# Side-chain substitutions in a nanobody directed at a Thiofilum sulfur relay protein

The target was a sulfur relay protein of the TusE/DsrC/DsvC family from Thiofilum. The site was a helical surface on which leucine and aromatic side chains lay among charged ones.

Target sequence: MPSILQTVKRDNEGYLLNPDDWSETLMEQLATEQALVLSAEQRSIVLFIREYYEANATVPEARKLLKYMREQWGEDKGTRKYLYQLFPHGYAQQACKMAGMRKPLKLMLDV

Starting nanobody (VHH) sequence: QVQLQESGGGLVQAGGSLRLSCAASGNTSNIFRSGWYRQAPGKEREFVASILSPFFLKYADSVKGRFTISRDNAKNTVYLQMNSLKPEDTAVYYCAVRTLTGGYSSGEYNYWGQGTQVTVSS

The two are predicted to dock like this:
């Protein structure tokens, strides 16, 4: 598929400058840029972040994401350890970026 | 690949309560968000409620405080508890789901039930 990454504005670290440019196609291309094909669990997390942002105008705190993960997959998979297994380079650099978020201004998203 | 079956509709007096159920079958692990919509005769289908998780719910303003959406993952069933019903709530109620794949760029919800009639008499 032709990349649509060249048609959207991004900062120097690859975050979207306008979250409204996001699409599921762009999500897949951002993942491919990081050498990932999203698994069902990874996709669930990215889509949760996106839906949360659309409803609340902010990204979810790590605590809310871990609660979502526990509800979806049980206590063993609702942990910071499991989140890092899914996104080894970090929640912000991988999951939030793929959800079309701007670069985080605070470290509250670090897990 | 997801099939949805609504139940629990019927005739009820104003001020009464009903509980709608939406049983999902097929590839239920692919379900990301579930919701309820309704359509009265001569009107467009309108949003009622949605559930992404027990901690992430949405409601239309017209039903806030009266309706509650919930989910039982063990039964693959979503519920709509409707209290303090009004004649204006009379409609066919539809269950819908959005799946993890193949859904978002082609539409907001991928699969719909056939609907259940709710009639609220004065």
């Amino acid at each position: 598929m032709p990349s649509i990454l060249q048609t959207v504005k991004r900062d120097n670290e690859g975050y979207l400058l306008n979250p409204d440019d996001w699409s599921e196609t762009l999500m897949e291309q951002l993942a491919t840029e990081q050498a990932l094909v999203l698994s069902a669990e990874q996709r669930s997390i990215v889509l949760f972040i996106r839906e949360y942002y659309e409803a609340n105008a902010t990204v979810p705190e790590a605590r809310k994401l871990l609660k979502y993960m526990r509800e979806q997959w049980g206590e063993d998979k609702g942990t910071r350890k499991y989140l890092y297994q899914l996104f080894p380079h970090g929640y912000a650099q991988q999951a939030c970026k793929m959800a079309g978020m701007r670069k985080p201004l605070k470290l509250m998203l670090d897990v | 690949q997801v099939q949805l079956q609504e139940s629990g509709g019927g005739l009820v007096q104003a001020g009464g309560s009903l509980r709608l159920s939406c049983a999902a079958s097929g590839n239920t692990s692919n379900i990301f968000r579930s919701g309820w919509y309704r359509q009265a005769p001569g009107k467009e289908r309108e949003f009622v409620a949605s559930i992404l998780s027990p901690f992430f719910l949405k409601y239309a303003d017209s039903v806030k405080g009266r309706f509650t959406i919930s989910r039982d993952n063990a039964k693959n069933t979503v519920y709509l508890q409707m209290n303090s019903l009004k004649p204006e709530d009379t409609a066919v109620y539809y269950c819908a789901v959005r799946t993890l794949t193949g859904g978002y760029s082609s539409g907001e919800y991928n699969y719909w039930g056939q609907g259940t009639q709710v009639t609220v008499s004065s």

All structures and binding effects described here were predicted by computation, and none was measured. Residues are numbered sequentially along each chain, without an antibody numbering scheme.

In the starting binder, F32 of CDR1 rested against target L47, F48 and E51. Binder R33 in CDR1 and R98 in CDR3 both formed salt bridges with target E51, while framework R71 paired with target E71. CDR2 residues 52 to 56 covered the surface around target F48 and Y68, and L100 and T101 of CDR3 met target R43. Each mutant was built on the best design so far, termed the incumbent, and compared with it.

## 1. L52F+L100F

Swapped into the incumbent, L52F+L100F was predicted to impair binding severely. Binder L52 had lain against target F48, E51 and Y68, and binder L100 against target R43 and S44. The mutant could not be placed reliably on the target. The larger, rigid rings may have crowded either site, but their effects could not be separated, and the starting design was retained.

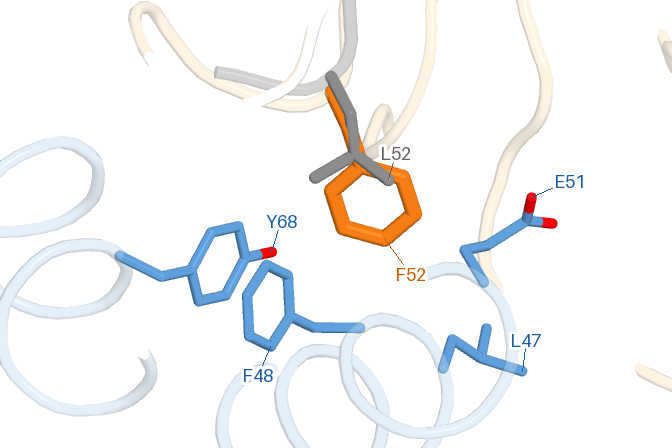
Binder L52F beside target L47, F48, E51 and Y68, with the old side chain in gray, the new one in orange and target residues in blue. The close-ups each come from a single predicted structure, whose polar contacts are dashed; the text goes by what most predictions agree on, which may be fewer bonds.

## 2. F55L+Y104F

In the F55L+Y104F mutant, the modelled interaction was disfavoured. In CDR2, L55 preserved the phenylalanine's contact with target K67 and also reached E71. In CDR3, F104 made a backbone hydrogen bond to target E24, whereas the tyrosine had lacked a stable partner. These contacts did not explain the decline, and neither substitution was kept.

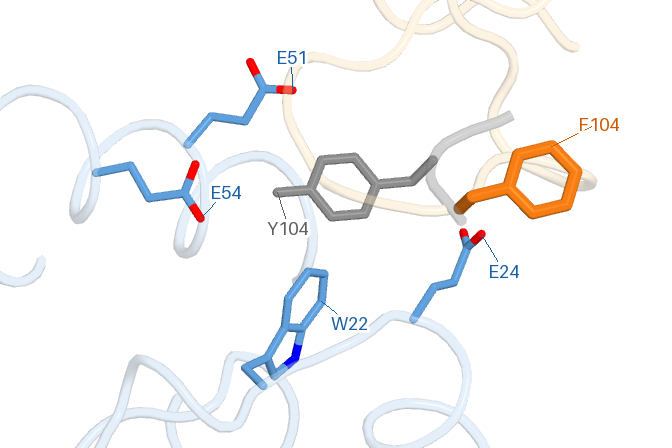
Binder Y104F with target W22, E24, E51 and E54.

## 3. R98I+L100G+S105D

For R98I+L100G+S105D, predicted binding was much lower. No dependable binding geometry emerged, and the mutant was discarded. Each CDR3 substitution carried a plausible cost: isoleucine could not reproduce the salt bridge to target E51, glycine had no side chain to lay against target R43 and S44, and aspartate put negative charge where serine had grazed target E24.

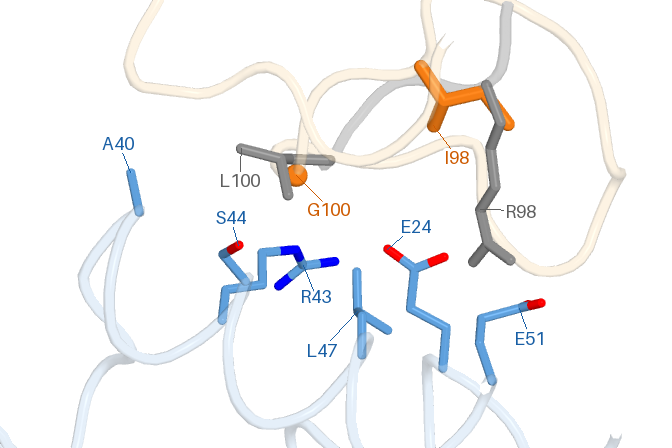
Binder L100G and R98I with target E24, A40, R43, S44, L47 and E51.

## 4. F55Q+G102T+Y104T

Introducing F55Q+G102T+Y104T was predicted to leave binding essentially intact. Q55 still met target K67, suggesting that this contact did not require a ring, while T102 and T104 only brushed target R43 and E24, respectively. Binder F32 gained contact with target S44, and binder T101 lost its contact with target R43. The incumbent stood.

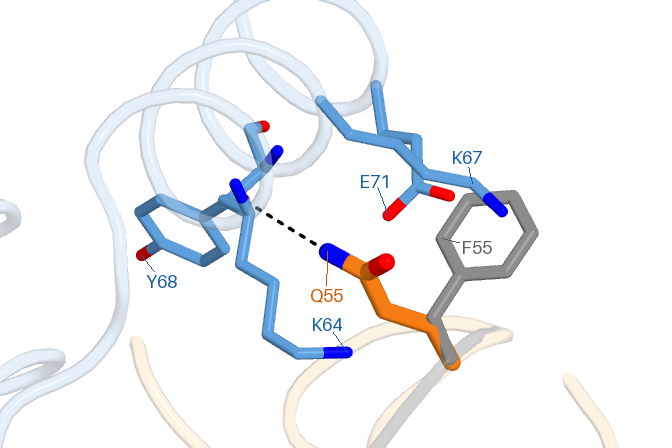
Binder F55Q with target K64, K67, Y68 and E71.

## 5. L52I+F56L+L57I

With L52I+F56L+L57I adopted, the target was expected to be held more tightly. I52 touched only target E51, giving up F48 and Y68. L56 kept target F48, E51 and Y52 but no longer reached A55, and position 57 had no lasting contact before or after. Meanwhile, binder F55 spread onto target F48, K64 and Y68, although binder T101 left target R43.

The reshaped hydrophobic side chains may have let CDR2 settle more favourably, but no single substitution could be credited. This mutant became the incumbent.

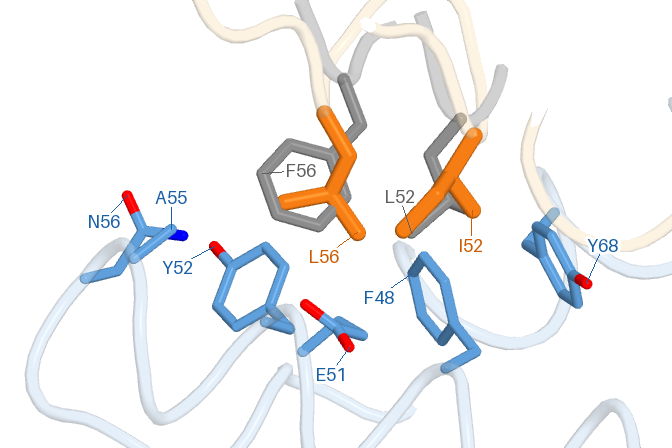
Binder F56L and L52I with target F48, E51, Y52, A55, N56 and Y68.

## 6. P54G+Y104F

Swapped into the new incumbent, P54G+Y104F did not appreciably alter computed binding. G54 exchanged the proline's packing against target E71 for a backbone hydrogen bond to the same residue. Binder Y104 had by now come to rest on target E24, which F104 only skimmed. These changes were apparently minor or offsetting, and neither was carried forward.

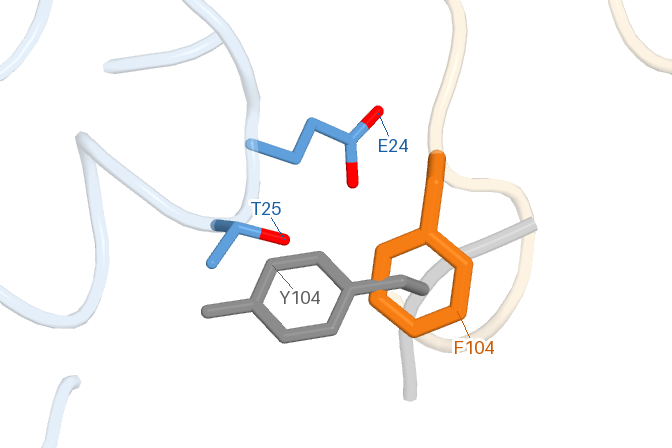
Binder Y104F near target E24 and T25, with the old binder superimposed on the new pose.

## 7. P54E+F55D

In the P54E+F55D mutant, the predicted interaction was favoured. E54 lay against target K67 and E71, forming a salt bridge with the former and a backbone hydrogen bond with the latter. D55 surrendered the ring's contacts with target F48 and Y68 but formed salt bridges with target K64 and K67.

Pairing carboxylates with these lysines probably outweighed both the lost aromatic packing and the like-charge approach of binder E54 to target E71. Both substitutions entered the incumbent.

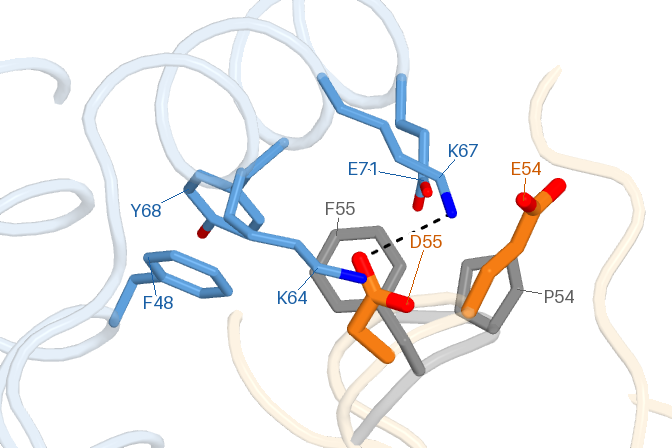
Binder F55D and P54E with target F48, K64, K67, Y68 and E71.

## 8. I52F+Y104G

For I52F+Y104G, modelled binding was far lower. Where I52 had met only target E51, F52 also extended over L47, F48 and Y68, and binder F32 lost its hold on target F48 and E51. G104 gave up the contact with target E24.

The new ring appeared to compete with F32 for the same surface, a reading consistent with mutant 1, although neither mutant isolated F52. The incumbent was retained.

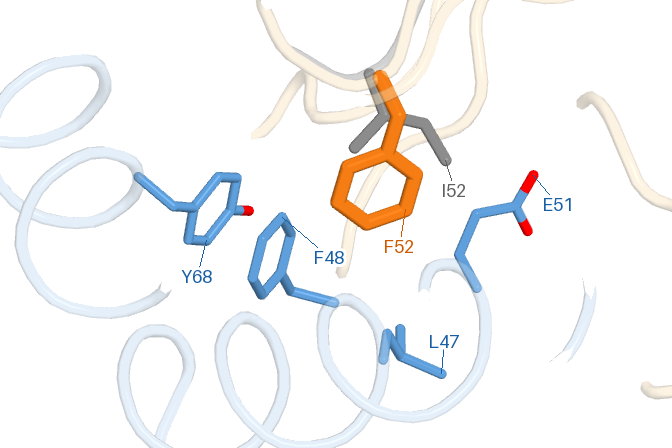
Binder I52F with target L47, F48, E51 and Y68.

## 9. G103P+S106R+E108G

Introducing G103P+S106R+E108G left computed binding about where it was. In CDR3, R106 turned the serine's faint contact with target E54 into a salt bridge but also approached target R50, so attraction and repulsion may have cancelled. Neither P103 nor G108 engaged the target consistently, and the set was not kept.

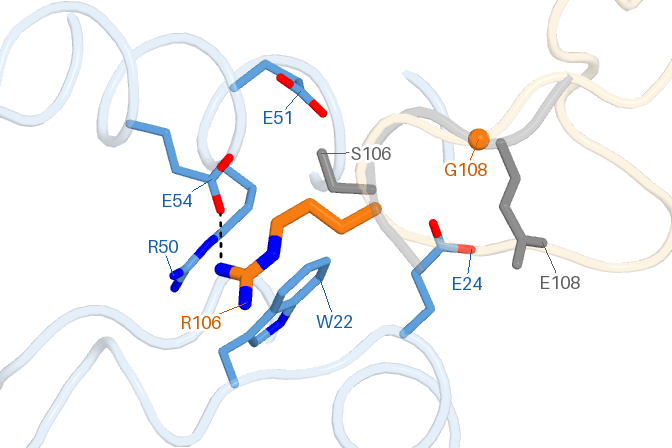
Binder S106R and E108G with target W22, E24, R50, E51 and E54.

## 10. R98L+G103P

Were R98L+G103P adopted, the target would be held about equally tightly, according to the prediction. In the incumbent, R98 paired with target E24 instead of its original partner, E51. Leucine abolished that salt bridge and found no replacement, while P103 grazed target E24 as glycine had. The bridge therefore seemed to contribute little, as is common for ion pairs exposed to water. The incumbent remained.

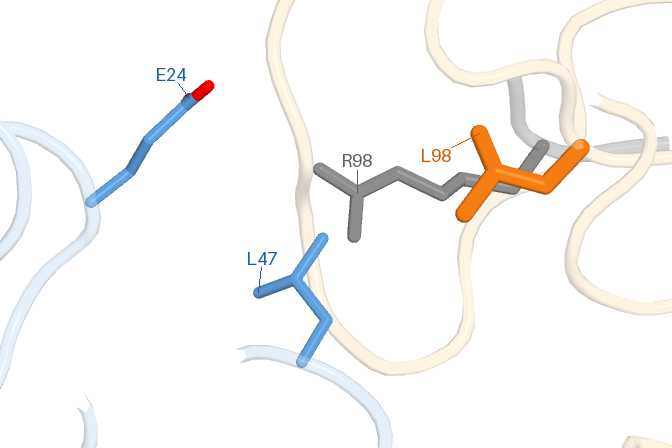
Binder R98L with target E24 and L47.

## 11. F32Y+R33K+Y104S

Placed in the incumbent, F32Y+R33K+Y104S impaired predicted binding. Y32 hydrogen-bonded to the backbone of target L47 and F48 but retained close packing only with L47. K33 failed to sustain the salt bridge to target E51, and S104 lost target E24. Binder L100 gained a backbone hydrogen bond to target R43.

The new hydrogen bonds apparently did not compensate for the looser fit of CDR1 around target F48 and E51, and the mutant was set aside.

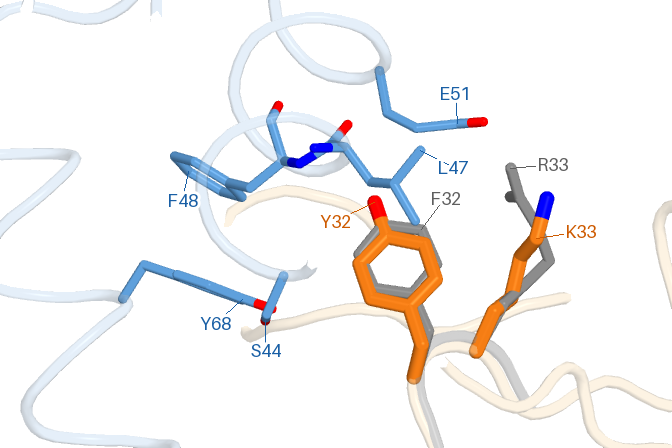
Binder F32Y and R33K with target S44, L47, F48, E51 and Y68.

## 12. R33F+L100K+S105G

In the R33F+L100K+S105G mutant, the computed interaction was strongly disfavoured. The uncharged F33 lost the salt bridge to target E51. K100 stayed against target S44 and made a backbone hydrogen bond to R43, but lacked the leucine's packing with A40 and R43. Position 105 remained marginal, and binder D55 came close to the like charge of target E71.

Leaving target E51 without its arginine partner and placing a cation beside target R43 were both plausible costs. The incumbent was unchanged.

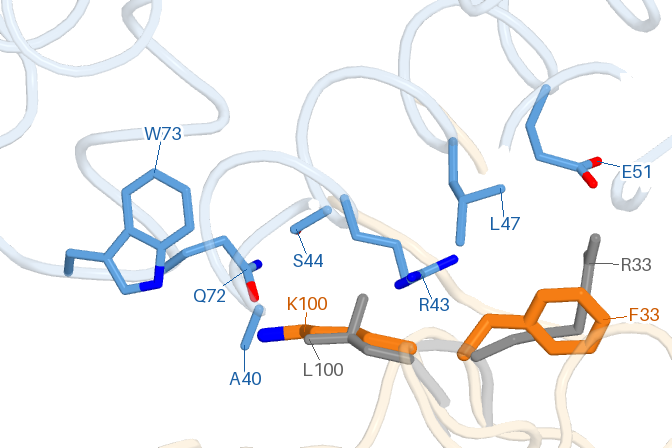
Binder L100K and R33F with target A40, R43, S44, L47 and E51.

## 13. G103P+S105K+S106R

For G103P+S105K+S106R, predicted binding was roughly steady. R106 again formed a salt bridge with target E54, K105 scarcely reached target E24, much like the serine before it, and P103 had no consistent partner. Extra positive charge in this part of CDR3 seemed to offer little even without a close approach to target R50, and it was not retained.

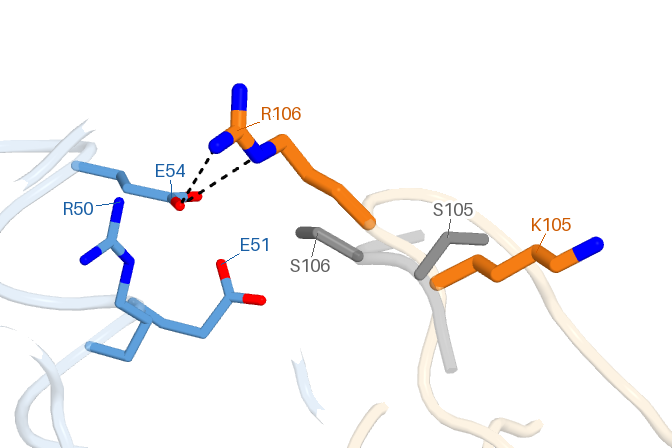
Binder S106R and S105K with target R50, E51 and E54.

## 14. R33G+S53Y+R98Y

Introducing R33G+S53Y+R98Y was predicted to lower binding sharply. The substitutions removed the arginines paired with target E51 and E24 and put a bulky ring where serine had fitted against target Y68. The complex could not be modelled with confidence, and the mutant was dropped. Since mutant 10 had tolerated the loss of R98, positions 33 and 53 were the likelier causes.

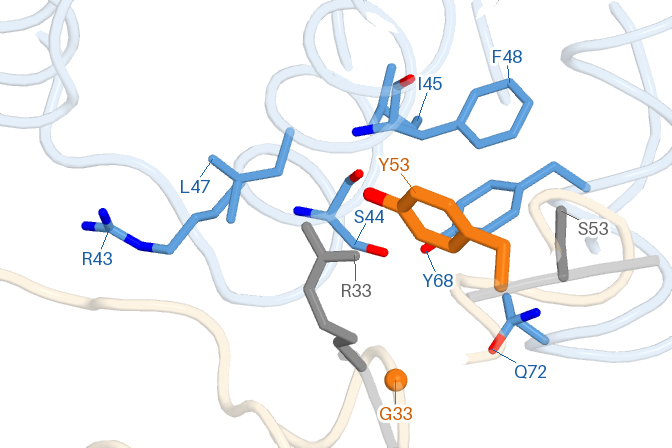
Binder S53Y and R33G, with the mutant superimposed on the earlier design's pose, near target R43, S44, L47, F48, Y68 and Q72.

## 15. L56F+G103R+S106R

With L56F+G103R+S106R adopted, the target was expected to be held more weakly. The restored F56 regained target A55, R103 found no stable partner, and R106 paired with target E54 while lying near R50. Binder I52 gained target F48, and binder L100 a backbone hydrogen bond to target R43. However, binder E54 lost its packing and salt bridge with target K67, and binder D55 no longer lay against target K64.

As S106R had been tolerated before, the larger residue at 56 may have drawn CDR2 away from the lysines. The incumbent stood.

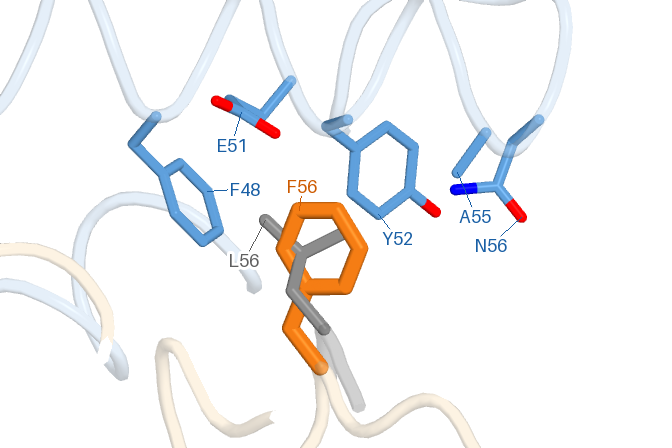
Binder L56F with target F48, E51, Y52, A55 and N56.

## 16. R33K+Y104H+S105G

Swapped into the incumbent, R33K+Y104H+S105G made little difference to modelled binding. Unlike in mutant 11, K33 preserved the salt bridge to target E51. H104 lost contact with target E24, which G105 still brushed. Lysine could apparently serve at 33 provided the bridge survived, and the Y104 contact seemed dispensable. None of the substitutions was kept.

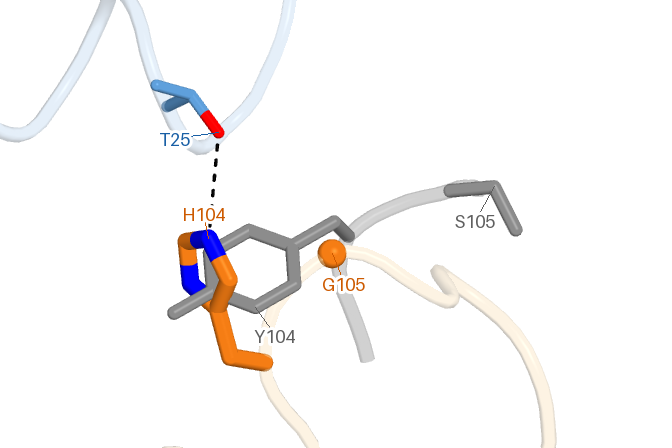
Binder Y104H and S105G near target T25, with the old binder superimposed on the new pose.

## 17. R33N+I52L+S53V

In the R33N+I52L+S53V mutant, the predicted interaction was heavily disfavoured. The short, neutral N33 did not engage target E51, which paired with binder K58 instead. L52 added a contact with target Y68, V53 kept the serine's contact there, and binder L100 gained a backbone hydrogen bond to target R43. Binder E54, however, lost its grip on target K67 and its hydrogen bond to target E71.

A salt bridge from another position thus appeared unable to restore the original arrangement, and the mutant was rejected.

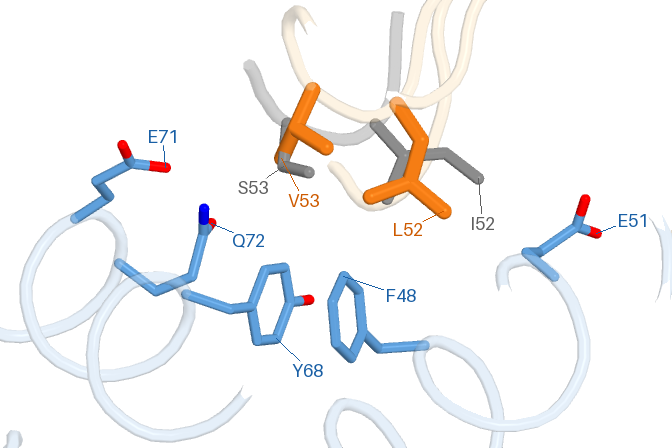
Binder I52L and S53V with target F48, E51, Y68, E71 and Q72.

## 18. K58N+S106R

For K58N+S106R, computed binding was about steady. Binder K58 had only grazed target E51, and binder S106 target E51 and E54. Neither replacement made a persistent contact, so probably little was lost or gained. The incumbent was retained.

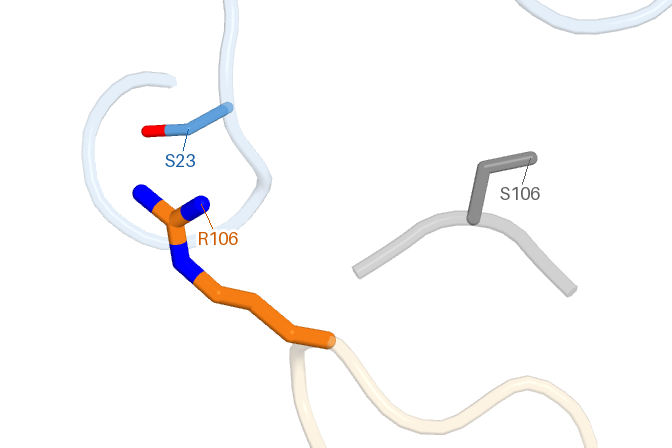
Binder S106R with target S23, the old binder being superimposed on the new pose.

## The final design and the preferences of the site

The best design was mutant 7, which carried L52I+P54E+F55D+F56L+L57I relative to the start, all in CDR2. Its interface was modelled with confidence, and it was predicted to bind better than the starting nanobody.

Final sequence: QVQLQESGGGLVQAGGSLRLSCAASGNTSNIFRSGWYRQAPGKEREFVASIISEDLIKYADSVKGRFTISRDNAKNTVYLQMNSLKPEDTAVYYCAVRTLTGGYSSGEYNYWGQGTQVTVSS

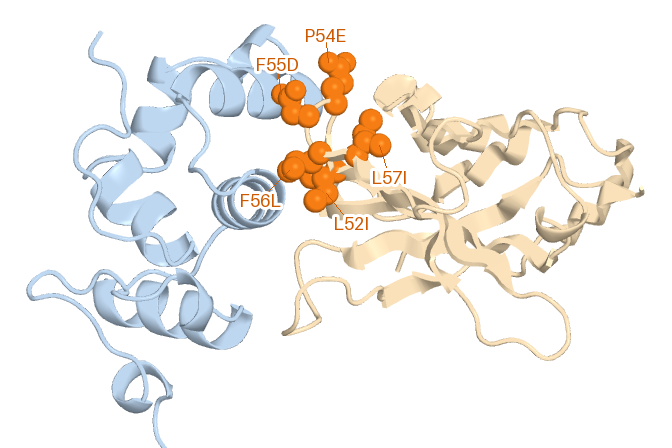
The whole final complex, with the target in pale blue, the binder in pale orange and the side chains that differ from the start as orange spheres.

Because every mutant combined substitutions, the preferences of individual positions remained inferences. At the centre of the site, the predictions favoured phenylalanine at binder position 32, against target L47 and F48, and a cation at 33 paired with target E51, a role arginine filled more consistently than lysine. In CDR2 they favoured medium-sized aliphatic side chains at 52 and 56 and acidic ones at 54 and 55, facing target K64 and K67. A small serine at 53 against target Y68 and a leucine at 100 against target A40, R43 and S44 completed the preferred interface.

The predictions argued against a neutral residue at binder position 33, phenylalanine at 52 or 56, and, less directly, tyrosine at 32, added bulk at 53 or replacement of L100. Salt bridges from CDR3 to target E24 or E54 made little apparent difference. Overall, they favoured side chains that let CDR1 stay on target F48 and E51 while CDR2 reached the lysines, over larger ones that added contacts at the expense of either.